A nanobody against a CVNH domain-containing protein from Rhizobiaceae

The target, possibly one domain of the full protein: MRSLALFAACGCVSGVSIAAPTFLDGAYGNAEGCIYAKTGESSGADAFFLLNDEGITTATAYCQFEGTAAKTASGFSIRTRCDAEGEVGPKETVALDRSAMGYTIRFNDGTTWGPLSQCRR

The starting nanobody: QVQLVESGGGLVQPGGSLRLSCAASGFTISSGRMIWVRQAPGKGPEWIAYINLQGKPYRDDSTKGRFTISRDNAKNTLYLQMTSLKPEDTALYYCARYDLSDLFRFYRGPGTQVTVSS

Predicted complex (target, then binder):
Amino acid sequence: MRSLALFAACGCVSGVSIAAPTFLDGAYGNAEGCIYAKTGESSGADAFFLLNDEGITTATAYCQFEGTAAKTASGFSIRTRCDAEGEVGPKETVALDRSAMGYTIRFNDGTTWGPLSQCRR
Amino acid sequence: QVQLVESGGGLVQPGGSLRLSCAASGFTISSGRMIWVRQAPGKGPEWIAYINLQGKPYRDDSTKGRFTISRDNAKNTLYLQMTSLKPEDTALYYCARYDLSDLFRFYRGPGTQVTVSS
Repeated sequence: MRSLALFAACGCVSGVSIAAPTFLDGAYGNAEGCIYAKTGESSGADAFFLLNDEGITTATAYCQFEGTAAKTASGFSIRTRCDAEGEVGPKETVALDRSAMGYTIRFNDGTTWGPLSQCRR
Repeated sequence: QVQLVESGGGLVQPGGSLRLSCAASGFTISSGRMIWVRQAPGKGPEWIAYINLQGKPYRDDSTKGRFTISRDNAKNTLYLQMTSLKPEDTALYYCARYDLSDLFRFYRGPGTQVTVSS
């Protein structure tokens, strides 16, 4: 992740390096995604989903969250942009719907990913 | 096989208008998420507008409302209506279909060139 820590030694920075506030209580994924969350290494499996406060990681794409999650009746909504291997995708607001099985990610036409279970620490 | 072919580009003066077309074959255009993207020389690709599976259009704020995406399901064709064109709109414009499956797949056409100059 290259967010560059450019490090800025700017004086006002330290206290304000500001990730969006956390809004999830940990990471969520399918089995392969949760292995990645724990080990930092992909198994190479084709079906891989990891959801955390920063975005959604899949085997072929990364969907970065932008701005602040808004609470909804069923969980959260948040803007995201999914990019894959040199192709740019559009921005849209997705819903993160909570259920007993974790979160389901719902796109603006009803397409869903999940449900994704909470990963163990 | 999925195929997308764009047309309608060309040379136009600043302030002018163009309508780009993207003819789809190998799939029904309403069954896919469709997007217009442009790429200017020396720059990375930039999304312009998309239409989702339910036919709702969305556009990027960078074009300030000058560009409108639409589709005609009977002609299996996607459109981009461009108005108030500026020299910085000069780019290769292409349409694409994208799939939100686990393997996230992207199909695009070869593009049509738009050149805005005096």

The site on this CVNH domain-containing protein combined strands and loops. One target loop presented Asn108 and Asp109 to the binder's CDR1 and CDR2. Another, running through Glu87, Val88, Gly89, Pro90 and Lys91, lay against both CDR and framework residues. The binder's CDR3 reached across a largely nonpolar target surface that included Phe49, Ala61, Cys82, Ala84, Phe107 and Trp113.

Residues were numbered sequentially along each chain, not by an antibody scheme. Each candidate was made from the best design so far, the incumbent, and compared with it. All structures and outcomes were computed, and only experiments could confirm them.

1. The first candidate carried Tyr58Ser in CDR2, where the tyrosine had rested against the target's Asn108. The edit was predicted to be strongly deleterious, and the starting design remained the incumbent. No reliable binding arrangement emerged. Serine kept a hydroxyl but probably lacked the reach and broad surface of the ring.

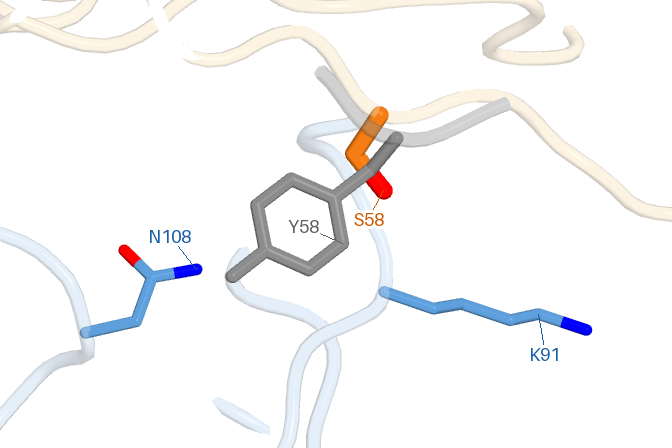
Tyr58Ser near the target's Lys91 and Asn108, with the old side chain gray, the new one orange and target residues blue. The close-ups each come from a single predicted structure, whose polar contacts are dashed; only those that persist from model to model count as bonds in the text.

2. Arg33Ile replaced the CDR1 arginine that formed a salt bridge with the target's Asp109. The modelled interface deteriorated sharply, and the nanobody could not be placed with confidence. A short hydrocarbon side chain had no way to pair with a carboxylate, which plausibly explained the loss.

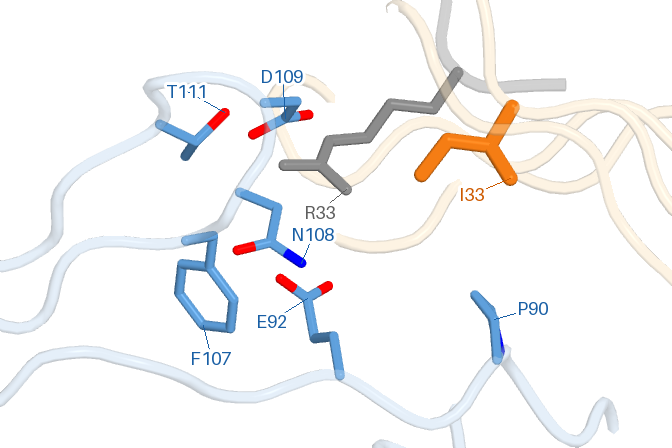
Arg33Ile among the target's Pro90, Glu92, Asp109 and Thr111.

3. In CDR3, Tyr98Leu changed a residue that lay against the target's Pro90. This was expected to reduce affinity greatly, and it left the binding geometry uncertain. Aromatic faces tend to stack well on proline rings, so leucine may have supplied nonpolar surface of an unsuitable shape.

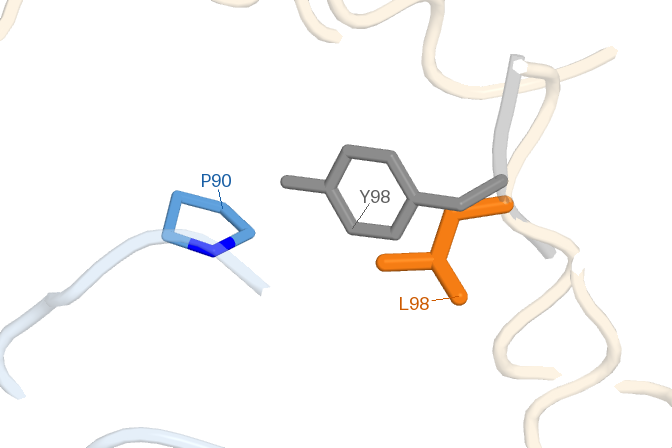
Tyr98Leu beside the target's Pro90.

4. Arg33Tyr put an aromatic ring in place of the binder's salt-bridge partner for target Asp109. The edit was predicted to be highly deleterious, with no dependable model of the complex. Tyrosine offered bulk and a hydrogen-bond donor, yet fared poorly like isoleucine, suggesting that the positive charge mattered.

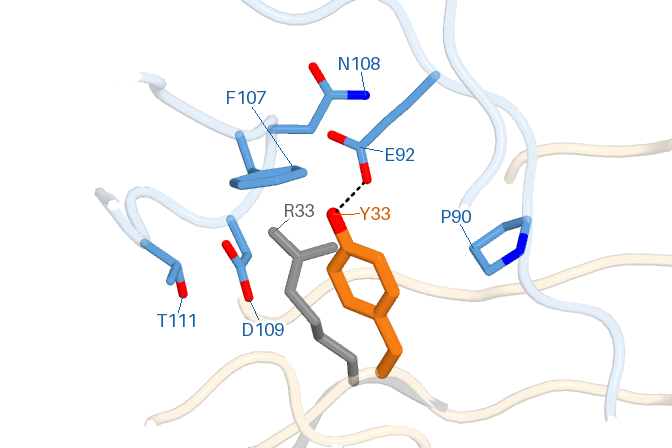
Arg33Tyr with the target's Glu92, Phe107, Asn108 and Asp109.

5. Leu53Val shortened a CDR2 residue that both touched the target's Asp109 and made a backbone hydrogen bond to it. The modelled interface deteriorated. Valine only grazed Asp109. The target's Asn108 gained a hydrogen bond with binder Arg33 but lost the one with binder Asn52, and binder Asp102 left target Phe49. Branching closer to the backbone may have disturbed how CDR2 sat.

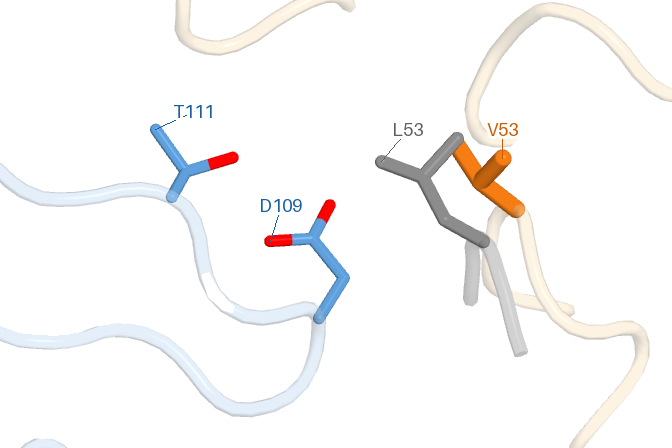
Leu53Val next to the target's Asp109 and Thr111.

6. Next came Tyr58Thr, at the binder ring that leaned on the target's Asn108. A large reduction in affinity was expected, and no convincing complex was obtained. Threonine's extra methyl group did not rescue what serine had lost, which supported the inference that a small alcohol could not stand in for the ring.

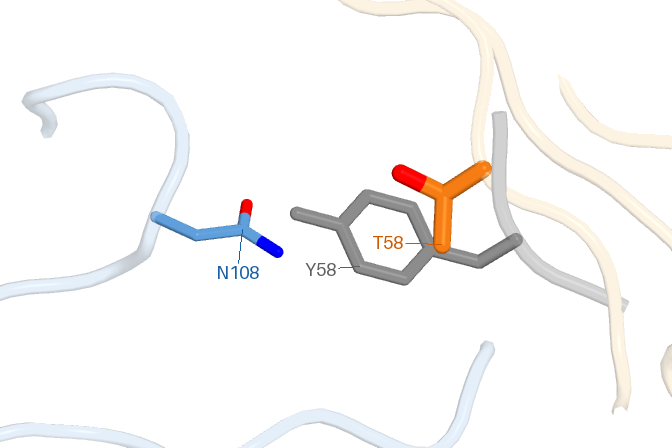
Tyr58Thr beside the target's Asn108.

7. Asp102Arg reversed the charge of a CDR3 residue in contact with the target's Phe49. The prediction was strongly deleterious, and the nanobody's position became uncertain. With no trustworthy contacts to inspect, one could only suppose that a long, charged side chain fitted this spot poorly.

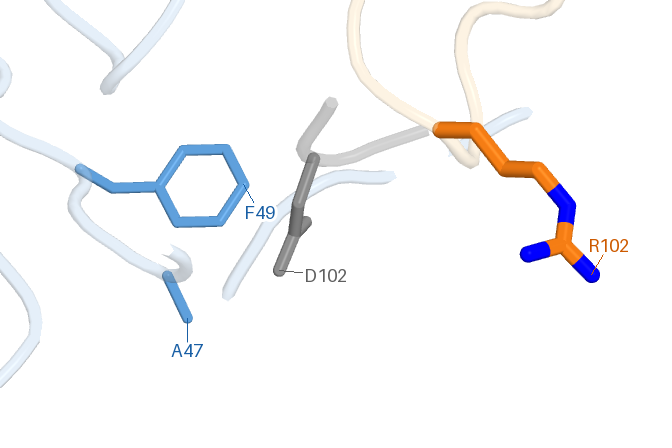
Asp102Arg, with the variant laid onto the earlier design's pose, near the target's Ala47 and Phe49.

8. Phe106Asn exchanged the CDR3 ring lying along the target's Glu87 for a small amide. The modelled interface deteriorated severely, leaving no well-defined arrangement. Although glutamate ends in a charge, its stem is nonpolar, and the ring probably covered that part of the loop as asparagine could not.

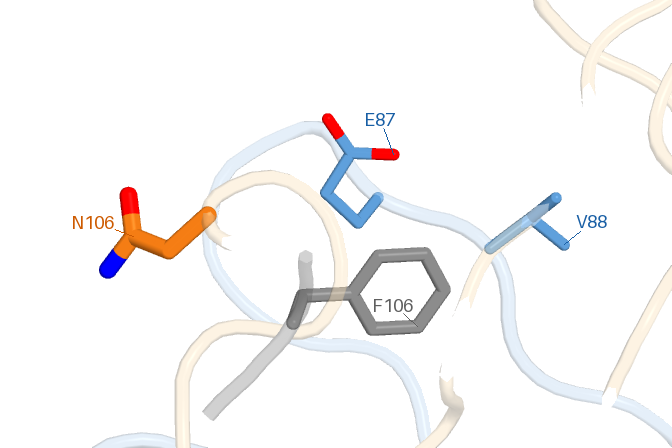
Phe106Asn, superimposed on the earlier design's pose, by the target's Glu87 and Val88.

9. Asn52Arg altered a CDR2 residue that hydrogen-bonded to the target's Asn108 and touched its Asp109. The edit was expected to reduce affinity substantially, and no credible placement was found. Despite the nearby negative charge, arginine was perhaps too long for a position where a compact amide had fitted.

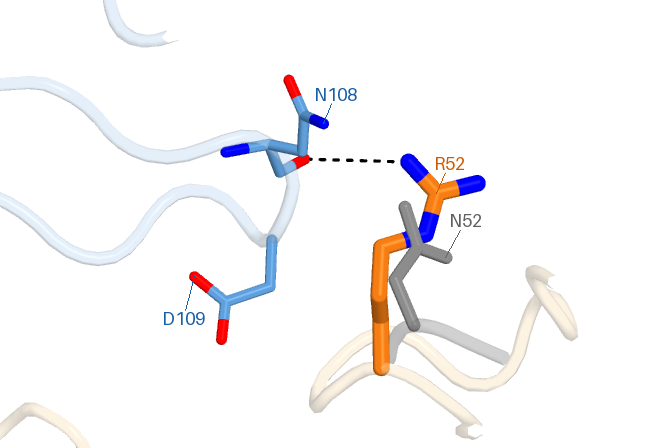
Asn52Arg alongside the target's Asn108 and Asp109.

10. Leu100His changed the CDR3 leucine nestled against the target's Phe107, Thr111 and Trp113, with a backbone hydrogen bond to that tryptophan. It was predicted to be very deleterious, and the starting design still stood. The complex could not be modelled reliably. Burying a polar imidazole in these largely nonpolar surroundings was probably costly.

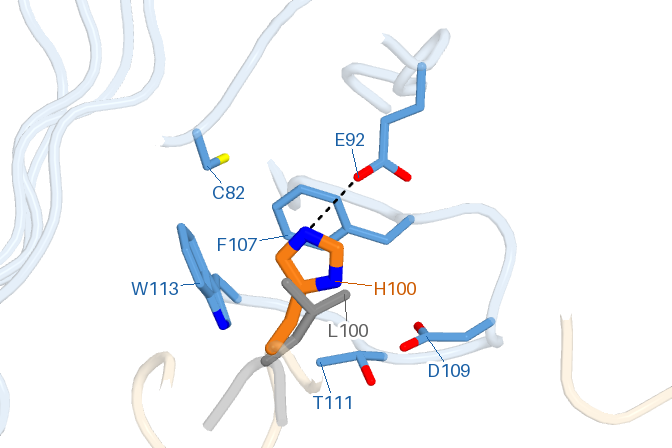
Leu100His amid the target's Cys82, Phe107, Thr111 and Trp113.

11. Asp102Ile substituted a branched hydrocarbon for the binder carboxylate beside the target's Phe49. This edit was expected to enhance affinity, and the candidate became the incumbent. Isoleucine kept the Phe49 contact and also reached the target's Asp46 and Ala47. It likely helped by covering more surface and by removing a negative charge near Asp46.

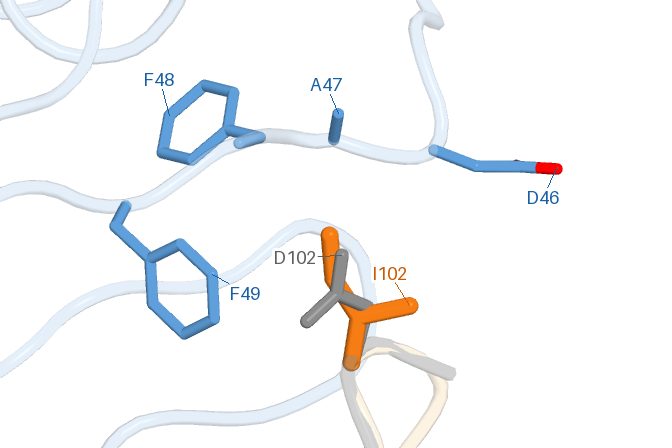
Asp102Ile with the target's Asp46, Ala47, Phe48 and Phe49.

12. Ile102Val trimmed a carbon from the newly installed isoleucine, which touched the target's Asp46, Ala47 and Phe49. The modelled interface deteriorated. Valine held Ala47 and Phe49 but no longer met Asp46, while binder Leu100 gained packing against target Trp113. Since both side chains were nonpolar and branched, reach seemed to make the difference.

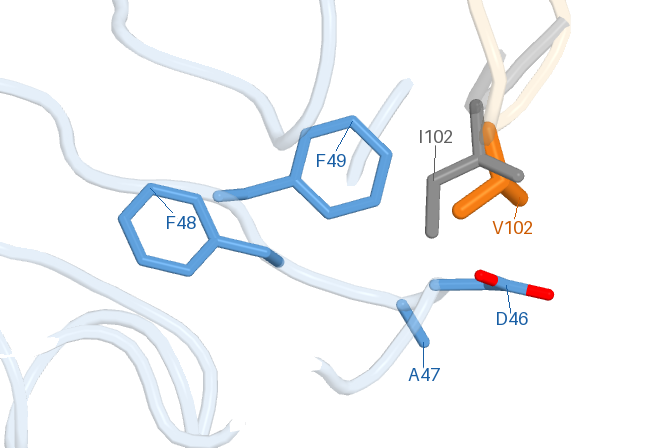
Ile102Val by the target segment from Asp46 to Phe49.

13. Ile102Gln placed an amide at the same binder position, against the target's Asp46, Ala47 and Phe49. It was predicted to be deleterious, so isoleucine stayed. Glutamine merely brushed Phe49. Binder Leu100 traded packing on target Thr111 for Trp113, binder Ser101 gained a backbone hydrogen bond to that tryptophan, and binder Arg108 met target Glu87. These shifts apparently did not repay the lost nonpolar packing.

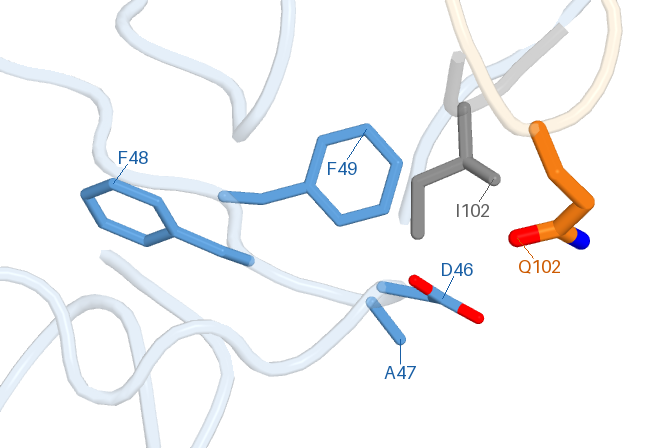
Ile102Gln near the target's Asp46, Ala47, Phe48 and Phe49.

14. Tyr98Arg introduced a positive charge where the binder's tyrosine had covered the target's Pro90. Affinity was expected to fall steeply, and the partners had no clear orientation. Neither leucine nor arginine had substituted for tyrosine, consistent with a preference for an aromatic face against the proline.

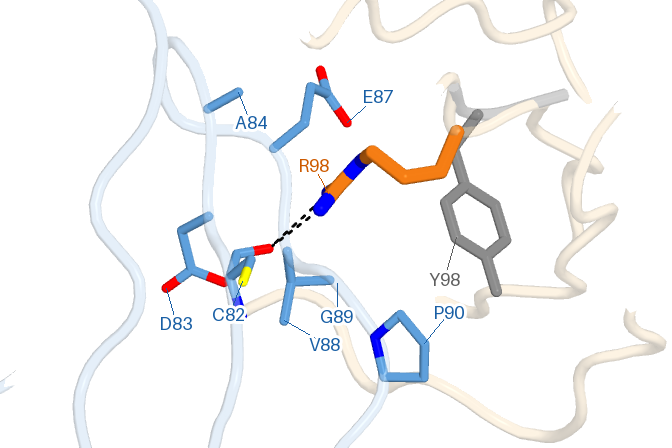
Tyr98Arg among the target's Ala84, Glu87, Gly89 and Pro90.

15. Phe106Gln replaced a binder ring that, in the current incumbent, spanned the target's Glu87, Val88 and Gly89. The edit was predicted to be severely deleterious and gave no trustworthy complex. Glutamine was longer than the asparagine tried earlier, but presumably still lacked the flat surface needed along this loop.

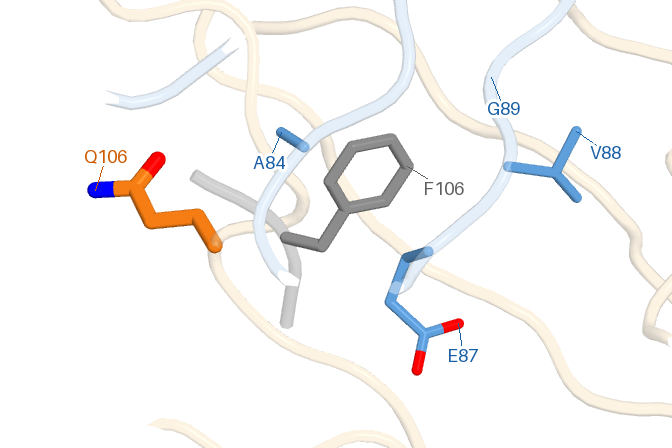
Phe106Gln with the target's Ala84, Glu87, Val88 and Gly89.

16. Phe106Leu offered an aliphatic replacement for that ring along the target's Glu87, Val88 and Gly89. The modelled interface deteriorated markedly. Leucine made no consistent contact with the target, binder Leu53 lost its backbone hydrogen bond to target Asp109, and binder Ile102 parted from target Asp46. Hydrophobicity alone seemed insufficient, and the ring may have helped to seat the whole nanobody.

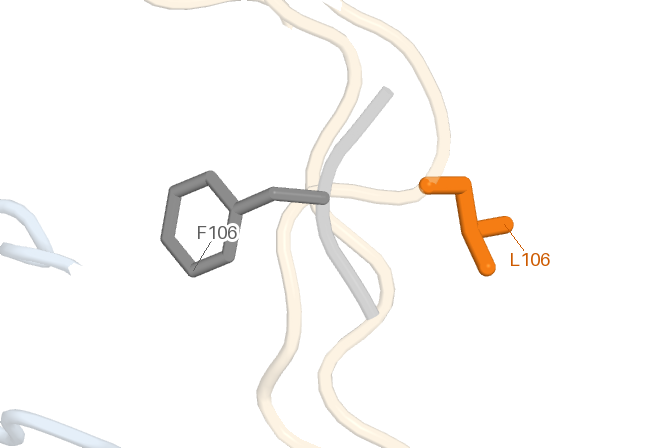
Phe106Leu, with the old binder laid onto the new pose and no target residue near enough to draw.

17. Phe104Val shrank the CDR3 residue that contacted the target's Ala61, Cys82, Ala84 and Trp113. The edit was predicted to be beneficial and joined Asp102Ile in a new incumbent. Valine gave up Cys82, kept the other contacts and added a backbone hydrogen bond to target Thr60. The binder's Tyr94, Leu100 and Leu103 gained packing against the target's Glu87, Trp113 and Thr60, respectively. In exchange, binder Tyr50 lost its hydrogen bond to target Asn108, Leu100 left target Thr111, and binder Ile102 left target Phe49. The smaller side chain probably let CDR3 settle closer to Thr60.

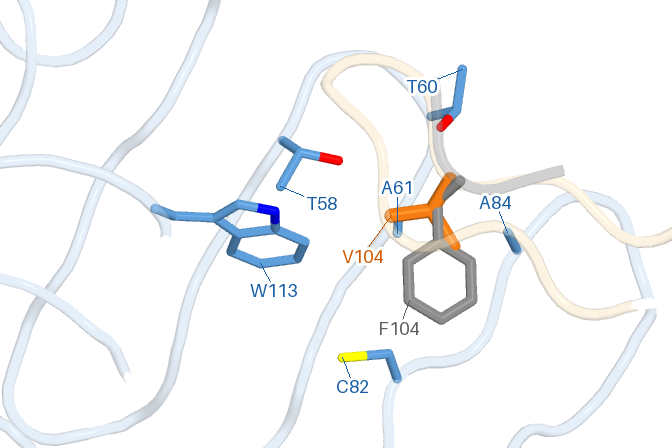
Phe104Val amid the target's Thr60, Ala61, Cys82, Ala84 and Trp113.

18. Tyr50Leu changed a CDR2 ring resting on the target's Pro90. This was expected to reduce affinity. Leucine still touched the proline, and salt bridges appeared from binder Arg33 to target Glu92 and from binder Asp60 to target Lys91. However, Arg33 lost its hydrogen bond to target Thr111, binder Ile35 left target Gly89, and binder Leu53 lost its backbone bond to target Asp109. The local contact did not explain the result, though a wider shift in seating might have.

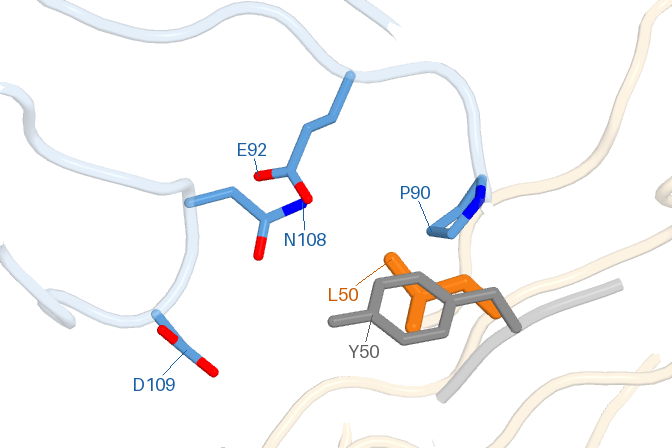
Tyr50Leu near the target's Pro90, Glu92, Asn108 and Asp109.

19. Phe106Val shortened the binder residue now lying across the target's Ala84, Glu87, Val88 and Gly89. The modelled interface deteriorated greatly, and the incumbent was kept. Valine retained Ala84 and Glu87 and made a backbone hydrogen bond to target Glu85, but missed Val88 and Gly89. Binder Arg33 swapped its bond to target Thr111 for a salt bridge with target Glu92, while binder Tyr50 and Tyr98 gained hydrogen bonds to the target's Asn108 and Glu87 backbone, respectively. Binder Trp47 left Gly89, and binder Leu53 lost its backbone bond to target Asp109. New polar contacts apparently could not replace the ring's coverage.

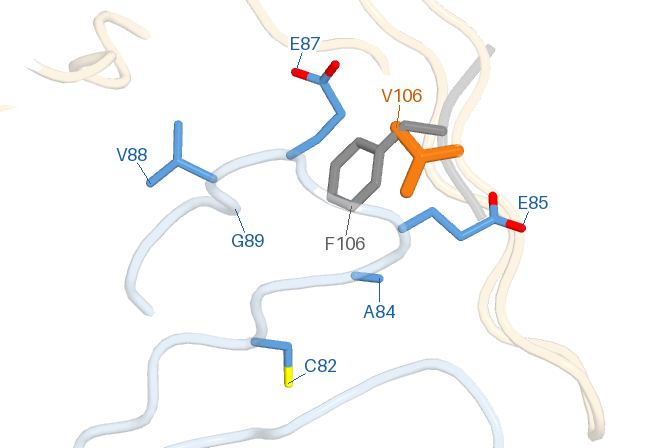
Phe106Val with the target's Ala84, Glu85, Glu87, Val88 and Gly89.

The best design overall carried Asp102Ile + Phe104Val. It was predicted to be far better than the start, and its interface was modelled with confidence.

The final sequence: QVQLVESGGGLVQPGGSLRLSCAASGFTISSGRMIWVRQAPGKGPEWIAYINLQGKPYRDDSTKGRFTISRDNAKNTLYLQMTSLKPEDTALYYCARYDLSILVRFYRGPGTQVTVSS

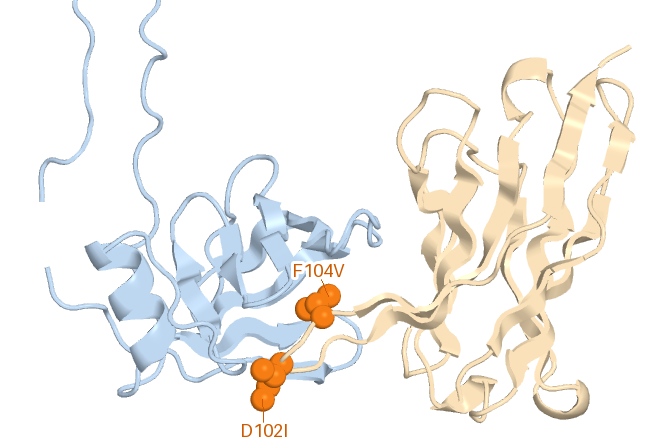
The final complex, with the target pale blue, the binder pale orange, and the Asp102Ile + Phe104Val side chains as orange spheres.

Taken together, the predictions favored a binder that met the target's Asn108 and Asp109 with specific partners. These were a positive Arg33 for the salt bridge, a compact Asn52 for hydrogen bonding, Leu53 with its backbone bond, and the ring of Tyr58. Along the target loop from Glu87 to Lys91, they favored aromatic surfaces, with binder Tyr50 and Tyr98 on the proline and binder Phe106 across the preceding residues. The binder's Ile35, Pro45, Trp47, Tyr94 and Arg108 also met this loop but were never edited.

In the middle of CDR3, the predictions favored aliphatic side chains of suitable size: leucine at 100 against the target's Phe107 and Trp113, isoleucine at 102 reaching its Asp46 and Ala47, and valine at 104 near its Thr60 and Ala61. They argued against removing the charge at binder position 33, putting arginine at 52, shortening 53, or placing polar or charged groups at 100 and 102. They also disfavored giving up the rings at 50, 58, 98 and 106. Of the rings edited, only the one at 104 was better replaced.